Scientist: The target is UPF0260 protein GOX1406 from Gluconobacter oxydans, and the binder is a nanobody, numbered sequentially along its chain.

Target: MTSPTAPFWQTVPLDQMSSEQWESLCDGCGRCCLNKLRDEDTEEVIYTNVACRLLDTHTCRCTDYADRHRKVPDCVTLTPELLAEIDWLPPSCSYRLLRDGFDLPDWHPLRTGNEKGVHSSGASVQDRCISERRAGPLEDHLEDWPGEWPDRSPLCHALKRKG

Starting binder: QVQLVESGGGVVQPGRSLRLSCAASGFISSFYWVGWYRQAPGKQRELVARINTGGDEINYADSVKGRFTISRDNSKNTMYLQMNSLKPEDTAVYYCAALKKELMVVYKKYWGQGTQVTVSS

Predicted structure:
Amino acid sequence: MTSPTAPFWQTVPLDQMSSEQWESLCDGCGRCCLNKLRDEDTEEVIYTNVACRLLDTHTCRCTDYADRHRKVPDCVTLTPELLAEIDWLPPSCSYRLLRDGFDLPDWHPLRTGNEKGVHSSGASVQDRCISERRAGPLEDHLEDWPGEWPDRSPLCHALKRKG
Amino acid sequence: QVQLVESGGGVVQPGRSLRLSCAASGFISSFYWVGWYRQAPGKQRELVARINTGGDEINYADSVKGRFTISRDNSKNTMYLQMNSLKPEDTAVYYCAALKKELMVVYKKYWGQGTQVTVSS
């Protein structure tokens, strides 16, 4: 039995999580699967509304997650090591929030048991993107993803860093 | 890392033809989209033509449809723009551009230095 006072994502270092804990952090927003353009001059990442061909644009789930690397050989498997280096995760991403010392939003499935919160909060790409199979060139689809960030509070209890 | 070099520009009379070439320092087959843009004095840069990696999707600006043809030769690492029936309004600096995947879902756009095309009598 885990401690009833502190959930694992607030106390377990990211690099010490079990595979089940690690995978459960994903809120299913789909934003990491949007194609992005890196600005030639500033190196800033600009988002599009064009999703990876494997993303179901309504459910925001990969349509063939188990076989995704055969179909998209450069698909990223996010590990704690890669997370430390990656600069293009969306601001609302659970992995980015925890890496940067912020707690998960109140609507996160780990808090509520409800997988639809990411959609009703406006954080997901549900019905707001187009598959790269139909989109054509990315430059025609630049998207500023403005609006309210998901509820994003600093971890008041401080993540315990164990280096 | 990637250099794109245009050639083939010049001064021509209306109704004549020119062929622009764009040579890449890397493998052009690795680019997701390649294309030609142009910028006339006092105007914004506009798409002229683009072609995807497989050559099965091509877009043309309405103003050049039927007169211009884009193609690519991956073995020579070169993209071409055949410009027929040139008009004075085609006068512009023409830029080669390429979109290359750097990582899953992250792409970078590269530009050439431009080549002048002038159509005048």

What is the site like?

Colleague: Binder CDR3 pairs its backbone with a target strand at K36 and R38, and also reaches target D74 and W88. Binder W33, Y37 and R50 meet the target's G136 to D140 stretch, which ends in two acidic residues. All structures and outcomes here are computed predictions, untested by experiment.

Scientist: Should E57T+K109L be considered a gain-of-binding variant?

Colleague: No, it is predicted to be neutral. Binder L109 trades a salt bridge with target E139 for backbone hydrogen bonds with target R38 and E40, which may compensate. Position 57 has little contact either way.

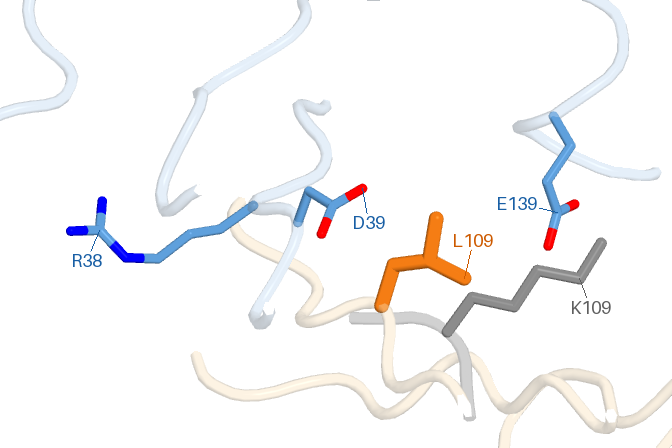
K109L beside target R38, D39 and E139, with the old side chain gray, the new one orange and target residues blue. Only one of the repeated predictions is pictured each time, with dashes for its possible hydrogen bonds; the description keeps to bonds found in a majority of the models.

Scientist: Does K109R leave binding better or worse than the current lead, still our starting design?

Colleague: Worse, by prediction. Arginine keeps the salt bridge with target E139, but binder R50 loses its bridge to target D140, so the cost may be indirect.

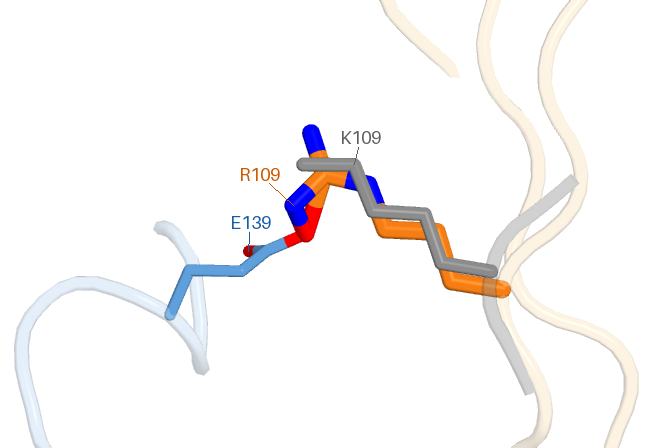
K109R beside target E139.

Scientist: Is W33L+K101N+Y107I a poorer binder?

Colleague: Yes, it is predicted to be far poorer, with no reliable placement. The original side chains pack against target G136, P137, N35 and L138 and form a salt bridge with target D74. This variant alone cannot apportion the loss.

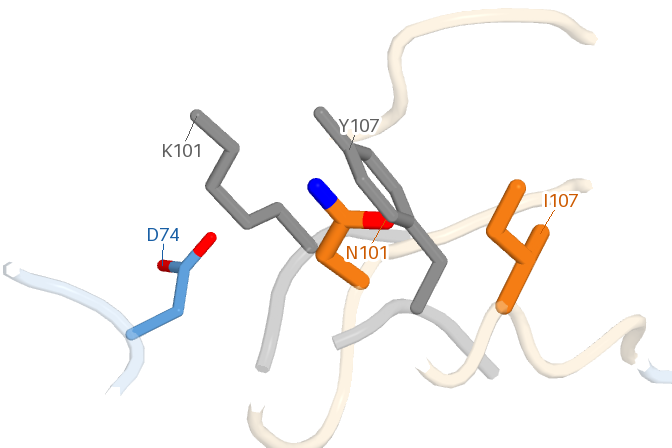
Y107I and K101N with target D74, the old binder overlaid on the new pose.

Scientist: Does V105E gain binding?

Colleague: No, modelled binding is level. The backbone hydrogen bond with target K36 survives, which may explain why glutamate is tolerated near the like charges of target D74 and E132.

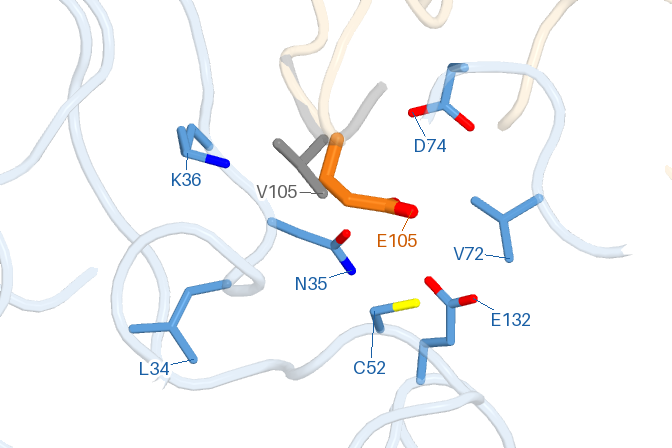
V105E among target N35, K36, C52, D74 and E132.

Scientist: Tell me whether V105L+V106I+K109L binds better or worse.

Colleague: Neither; predicted binding is about equal. Binder L105 keeps the backbone bond with target K36, and I106 adds packing there, while L109 gives up the salt bridge with target E139.

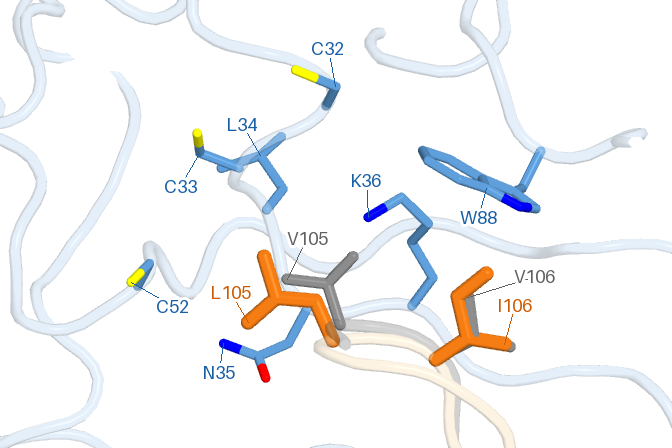
V105L and V106I among target C33, N35, K36, C52 and W88.

Scientist: Is K101Q+V105L+K108L poorer than the current lead?

Colleague: Yes, it is expected to bind less well, and its placement is uncertain. Removing both lysines removes the salt-bridge partners of target D74 and E43, a plausible cause, though no change is isolated.

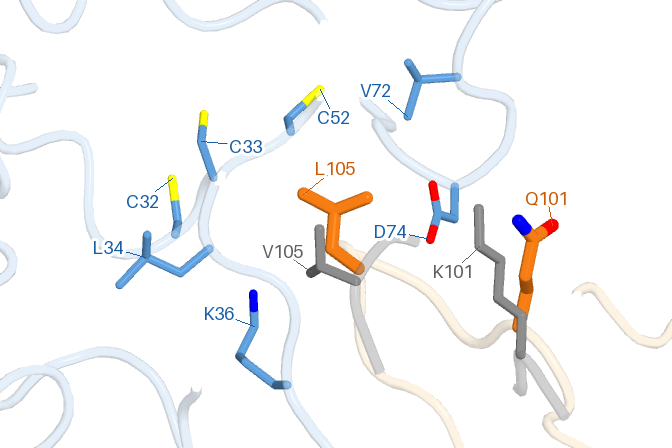
V105L and K101Q near target C33, K36, C52 and D74.

Scientist: Would M104K count as a gain?

Colleague: No, it is predicted to lose binding. Methionine rests against target D74, C75 and V76. Lysine may suit that packing poorly despite the nearby acid, but there is no dependable pose to confirm it.

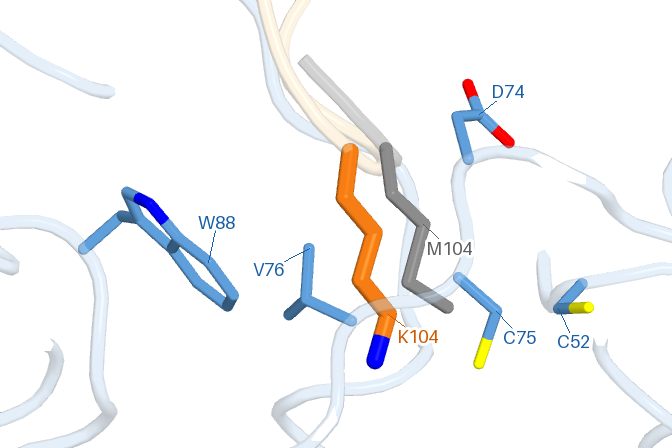
M104K near target D74, C75, V76 and W88.

Scientist: Is binding better or worse with R50Y+Y110K?

Colleague: About equal, as computed. Binder Y50 lies against target G136 and P137 but forfeits the salt bridge with target D140. The binder shifts, and its Y32 gains a hydrogen bond to target D74. Position 110 hardly participates.

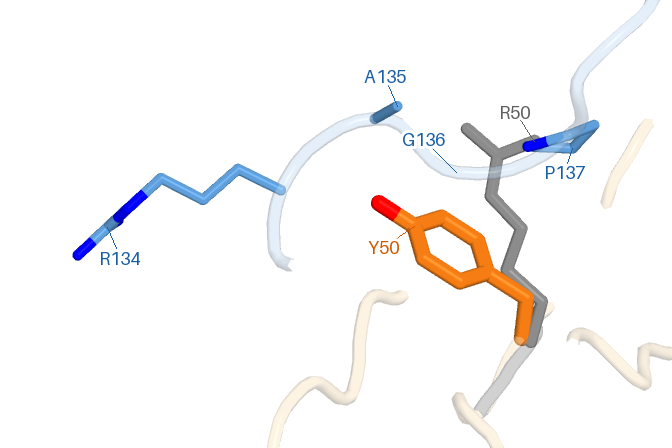
R50Y near target R134 through P137, the old binder overlaid on the new pose.

Scientist: Does W33Q+K108R make a poorer binder?

Colleague: No, a predicted equivalent. Binder Q33 loses tryptophan's packing on target G136 and P137, suggesting the large ring is dispensable. Binder R108 keeps the bridge to target E43 but approaches the positive target R38.

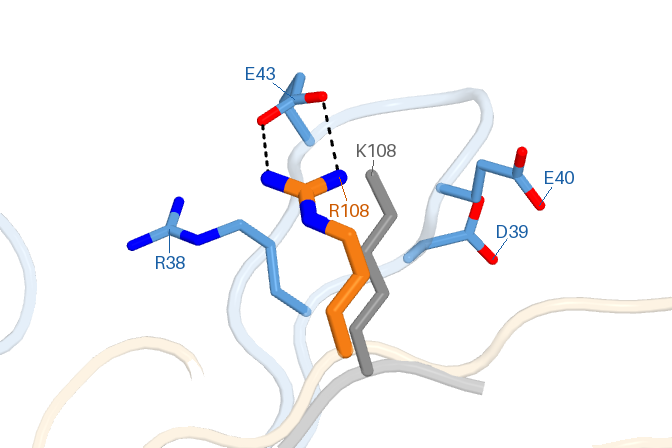
K108R beside target R38, D39, E40 and E43.

Scientist: Should W33L+K101N be considered a gain?

Colleague: No, modelled binding falls, with no trustworthy pose. Losing the bridge to target D74 may contribute. The drop is larger when Y107I is included, which suggests that the binder's tyrosine matters.

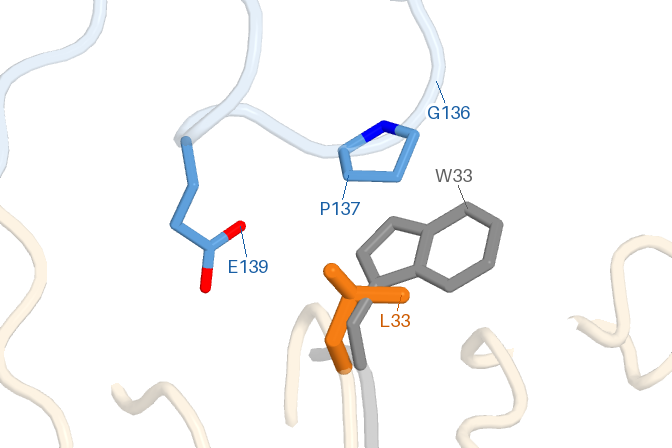
W33L near target G136, P137 and E139.

Scientist: Does R50Y+Y107D come out better or worse?

Colleague: Far worse in the prediction, with no clear placement. Since R50Y is tolerated alongside Y110K, suspicion falls on Y107D, which replaces a ring packed against target N35 and L138 with a short, charged side chain.

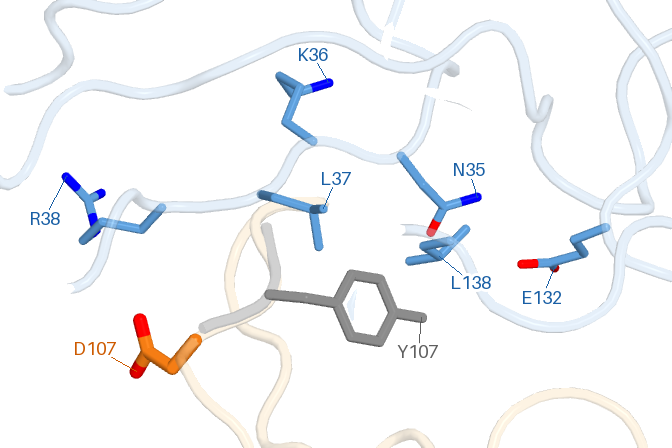
Y107D among target N35 through R38, E132 and L138.

Scientist: Is W33E+L103Y a poorer binder?

Colleague: No, it is predicted to bind better and becomes the current lead. Binder Y103 packs against target W88, which leucine only grazes. Binder E33 sits near the like-charged target E139, so tyrosine offers the more appealing chemistry, but neither change is tested alone.

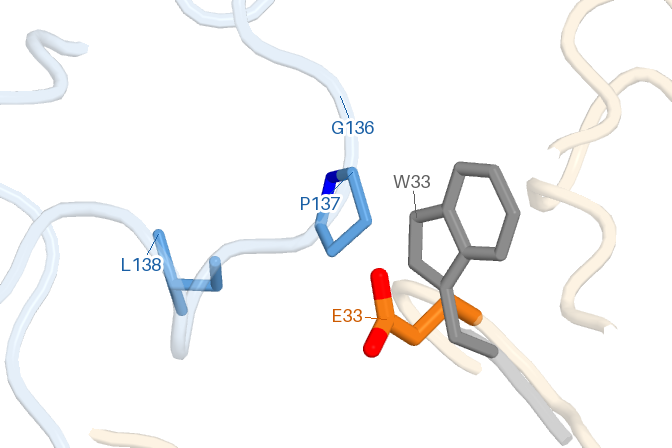
W33E beside target G136, P137 and L138.

Scientist: From there, does E33Q+K109Y gain binding?

Colleague: No, predicted binding drops. Both new residues hydrogen-bond to target E139, and the like-charge pairing disappears. Losing the salt bridge from binder K109 may outweigh that, although binder R50 gains bridges, so the contacts give no clear explanation.

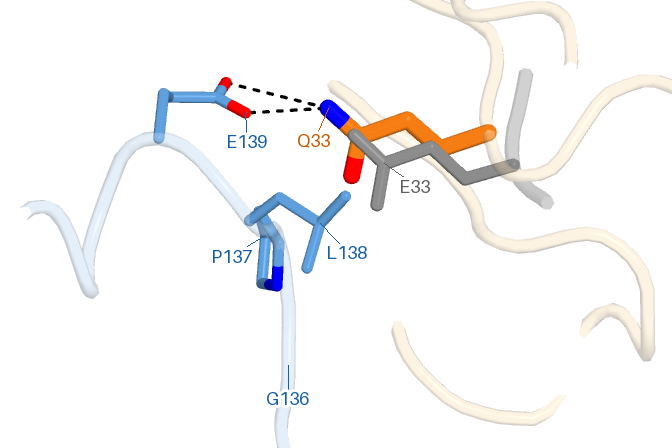
E33Q beside target G136 through E139.

Scientist: Tell me whether M104H binds better or worse.

Colleague: Neither; computed binding is similar. The pose shifts, and position 104 exchanges packing on target V76 and W88 for target V72, D74 and C75. The current lead keeps methionine.

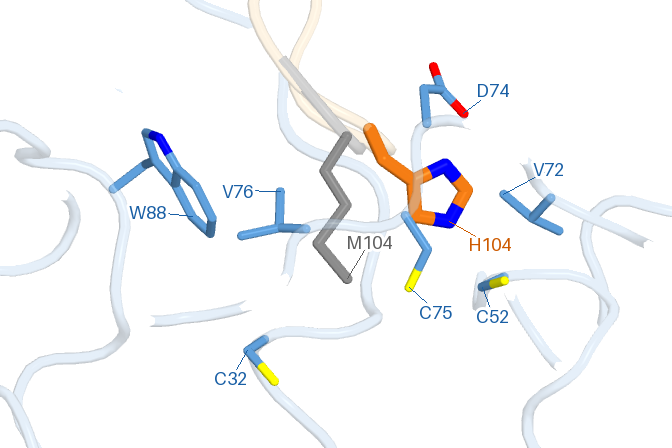
M104H among target V72, D74, C75, V76 and W88.

Scientist: Is V106L poorer than the current lead?

Colleague: No, it is predicted to be slightly better and is carried forward. Leucine contacts target K36 and W88 just as valine does. The benefit may come from a shifted pose, in which binder Y103 reaches target V76 and binder R50 regains its bridge to target D140.

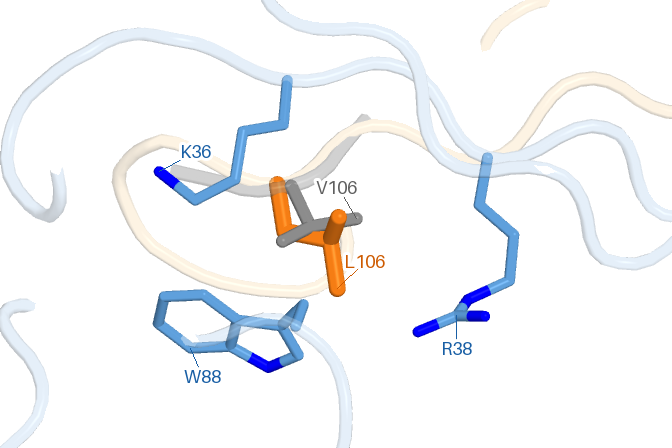
V106L beside target K36, R38 and W88.

Scientist: Is R50W a gain-of-binding variant?

Colleague: No, it is expected to lose binding. Tryptophan covers target G136 and P137 but cannot form the salt bridge with target D140, and binder Y37 loses its hydrogen bond to target E139. The earlier R50Y+Y110K variant tolerates losing that bridge, so charge is probably only part of it.

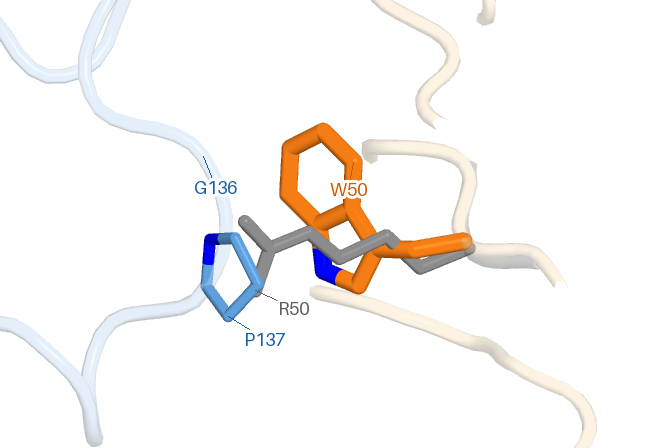
R50W beside target G136 and P137, the old binder overlaid on the new pose.

Scientist: Does V105M strengthen or weaken binding?

Colleague: Neither, by prediction, so valine stays. Methionine trades packing on target L34 and W88 for target C52 and preserves the backbone bond with target K36.

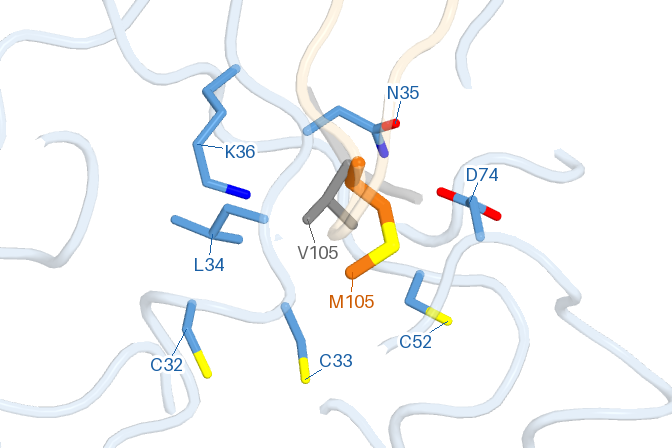
V105M among target C33, N35, K36, C52 and D74.

Scientist: Is E33S+N52L+M104H a poorer binder?

Colleague: No, it is predicted to be far better and becomes the current lead. Binder S33 replaces a likely repulsion from target E139 with a hydrogen bond. Binder L52 packs against the nonpolar ring of target P137, where asparagine makes no lasting contact. Binder H104 keeps methionine's packing partners. M104H alone is neutral in an earlier lead, which points toward the other two changes without proving either responsible.

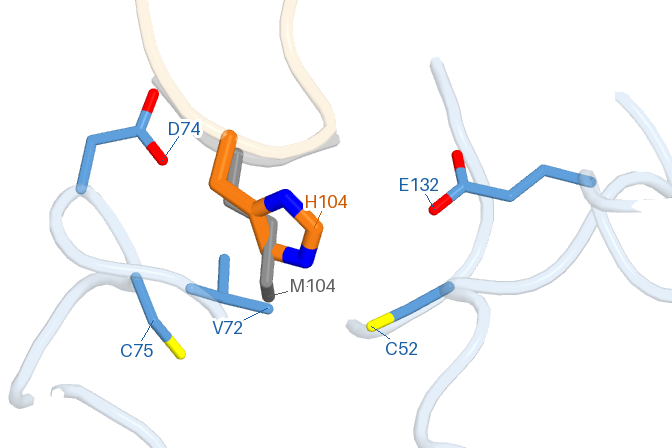
M104H among target C52, V72, D74, C75 and E132.

Scientist: Should E57T+L106V+K109Y count as a gain?

Colleague: No, modelled binding weakens. Binder Y109 keeps the backbone bonds with target R38 and E40 but swaps the salt bridge with target E139 for a hydrogen bond. L106V undoes a slightly favorable change, and T57 makes no stable contact. Either of the first two could contribute.

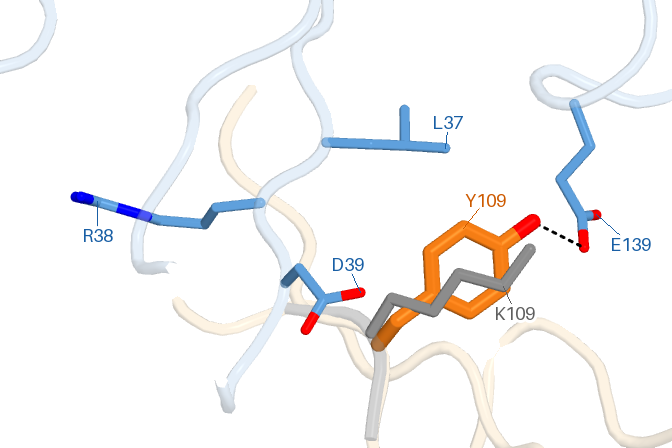
K109Y beside target L37, R38, D39 and E139.

Scientist: Which design is best overall?

Colleague: The one carrying W33S+N52L+L103Y+M104H+V106L, predicted to bind far better than the start, with a confidently modelled interface.

Final binder: QVQLVESGGGVVQPGRSLRLSCAASGFISSFYSVGWYRQAPGKQRELVARILTGGDEINYADSVKGRFTISRDNSKNTMYLQMNSLKPEDTAVYYCAALKKEYHVLYKKYWGQGTQVTVSS

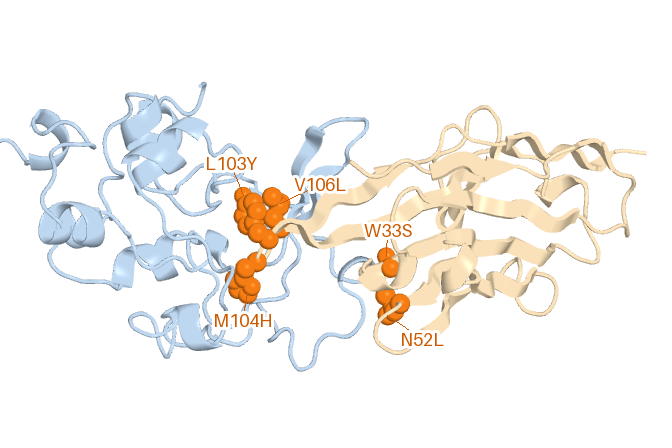
The final complex, with the target pale blue, the binder pale orange and side chains that differ from the start as orange spheres.

Scientist: What does this target want from a binder?

Colleague: The predictions favor a CDR3 whose backbone, at positions 105, 107 and 109, pairs with target K36, R38 and E40. Position 105 accepts varied side chains, whereas 107 appears to need its tyrosine against target L138. The best design surrounds target W88 with an aromatic residue at binder 103 and leucine at 106. Methionine or histidine suits binder 104, beside target D74 and C75.

Around target P137 to D140, the favored combination is a small hydrogen-bonding residue at binder 33, a hydrophobic one at 52, tyrosine at 37 and arginine at 50. Binder lysines 101, 108 and 109 complement the target's acidic residues, although leucine at 109 is tolerated in combinations.

The predictions argue against lysine at binder 104, tryptophan at 50 and arginine at 109. Variants that replace binder K101 or Y107, or put tyrosine at 109, also consistently fare worse, though always with other changes present.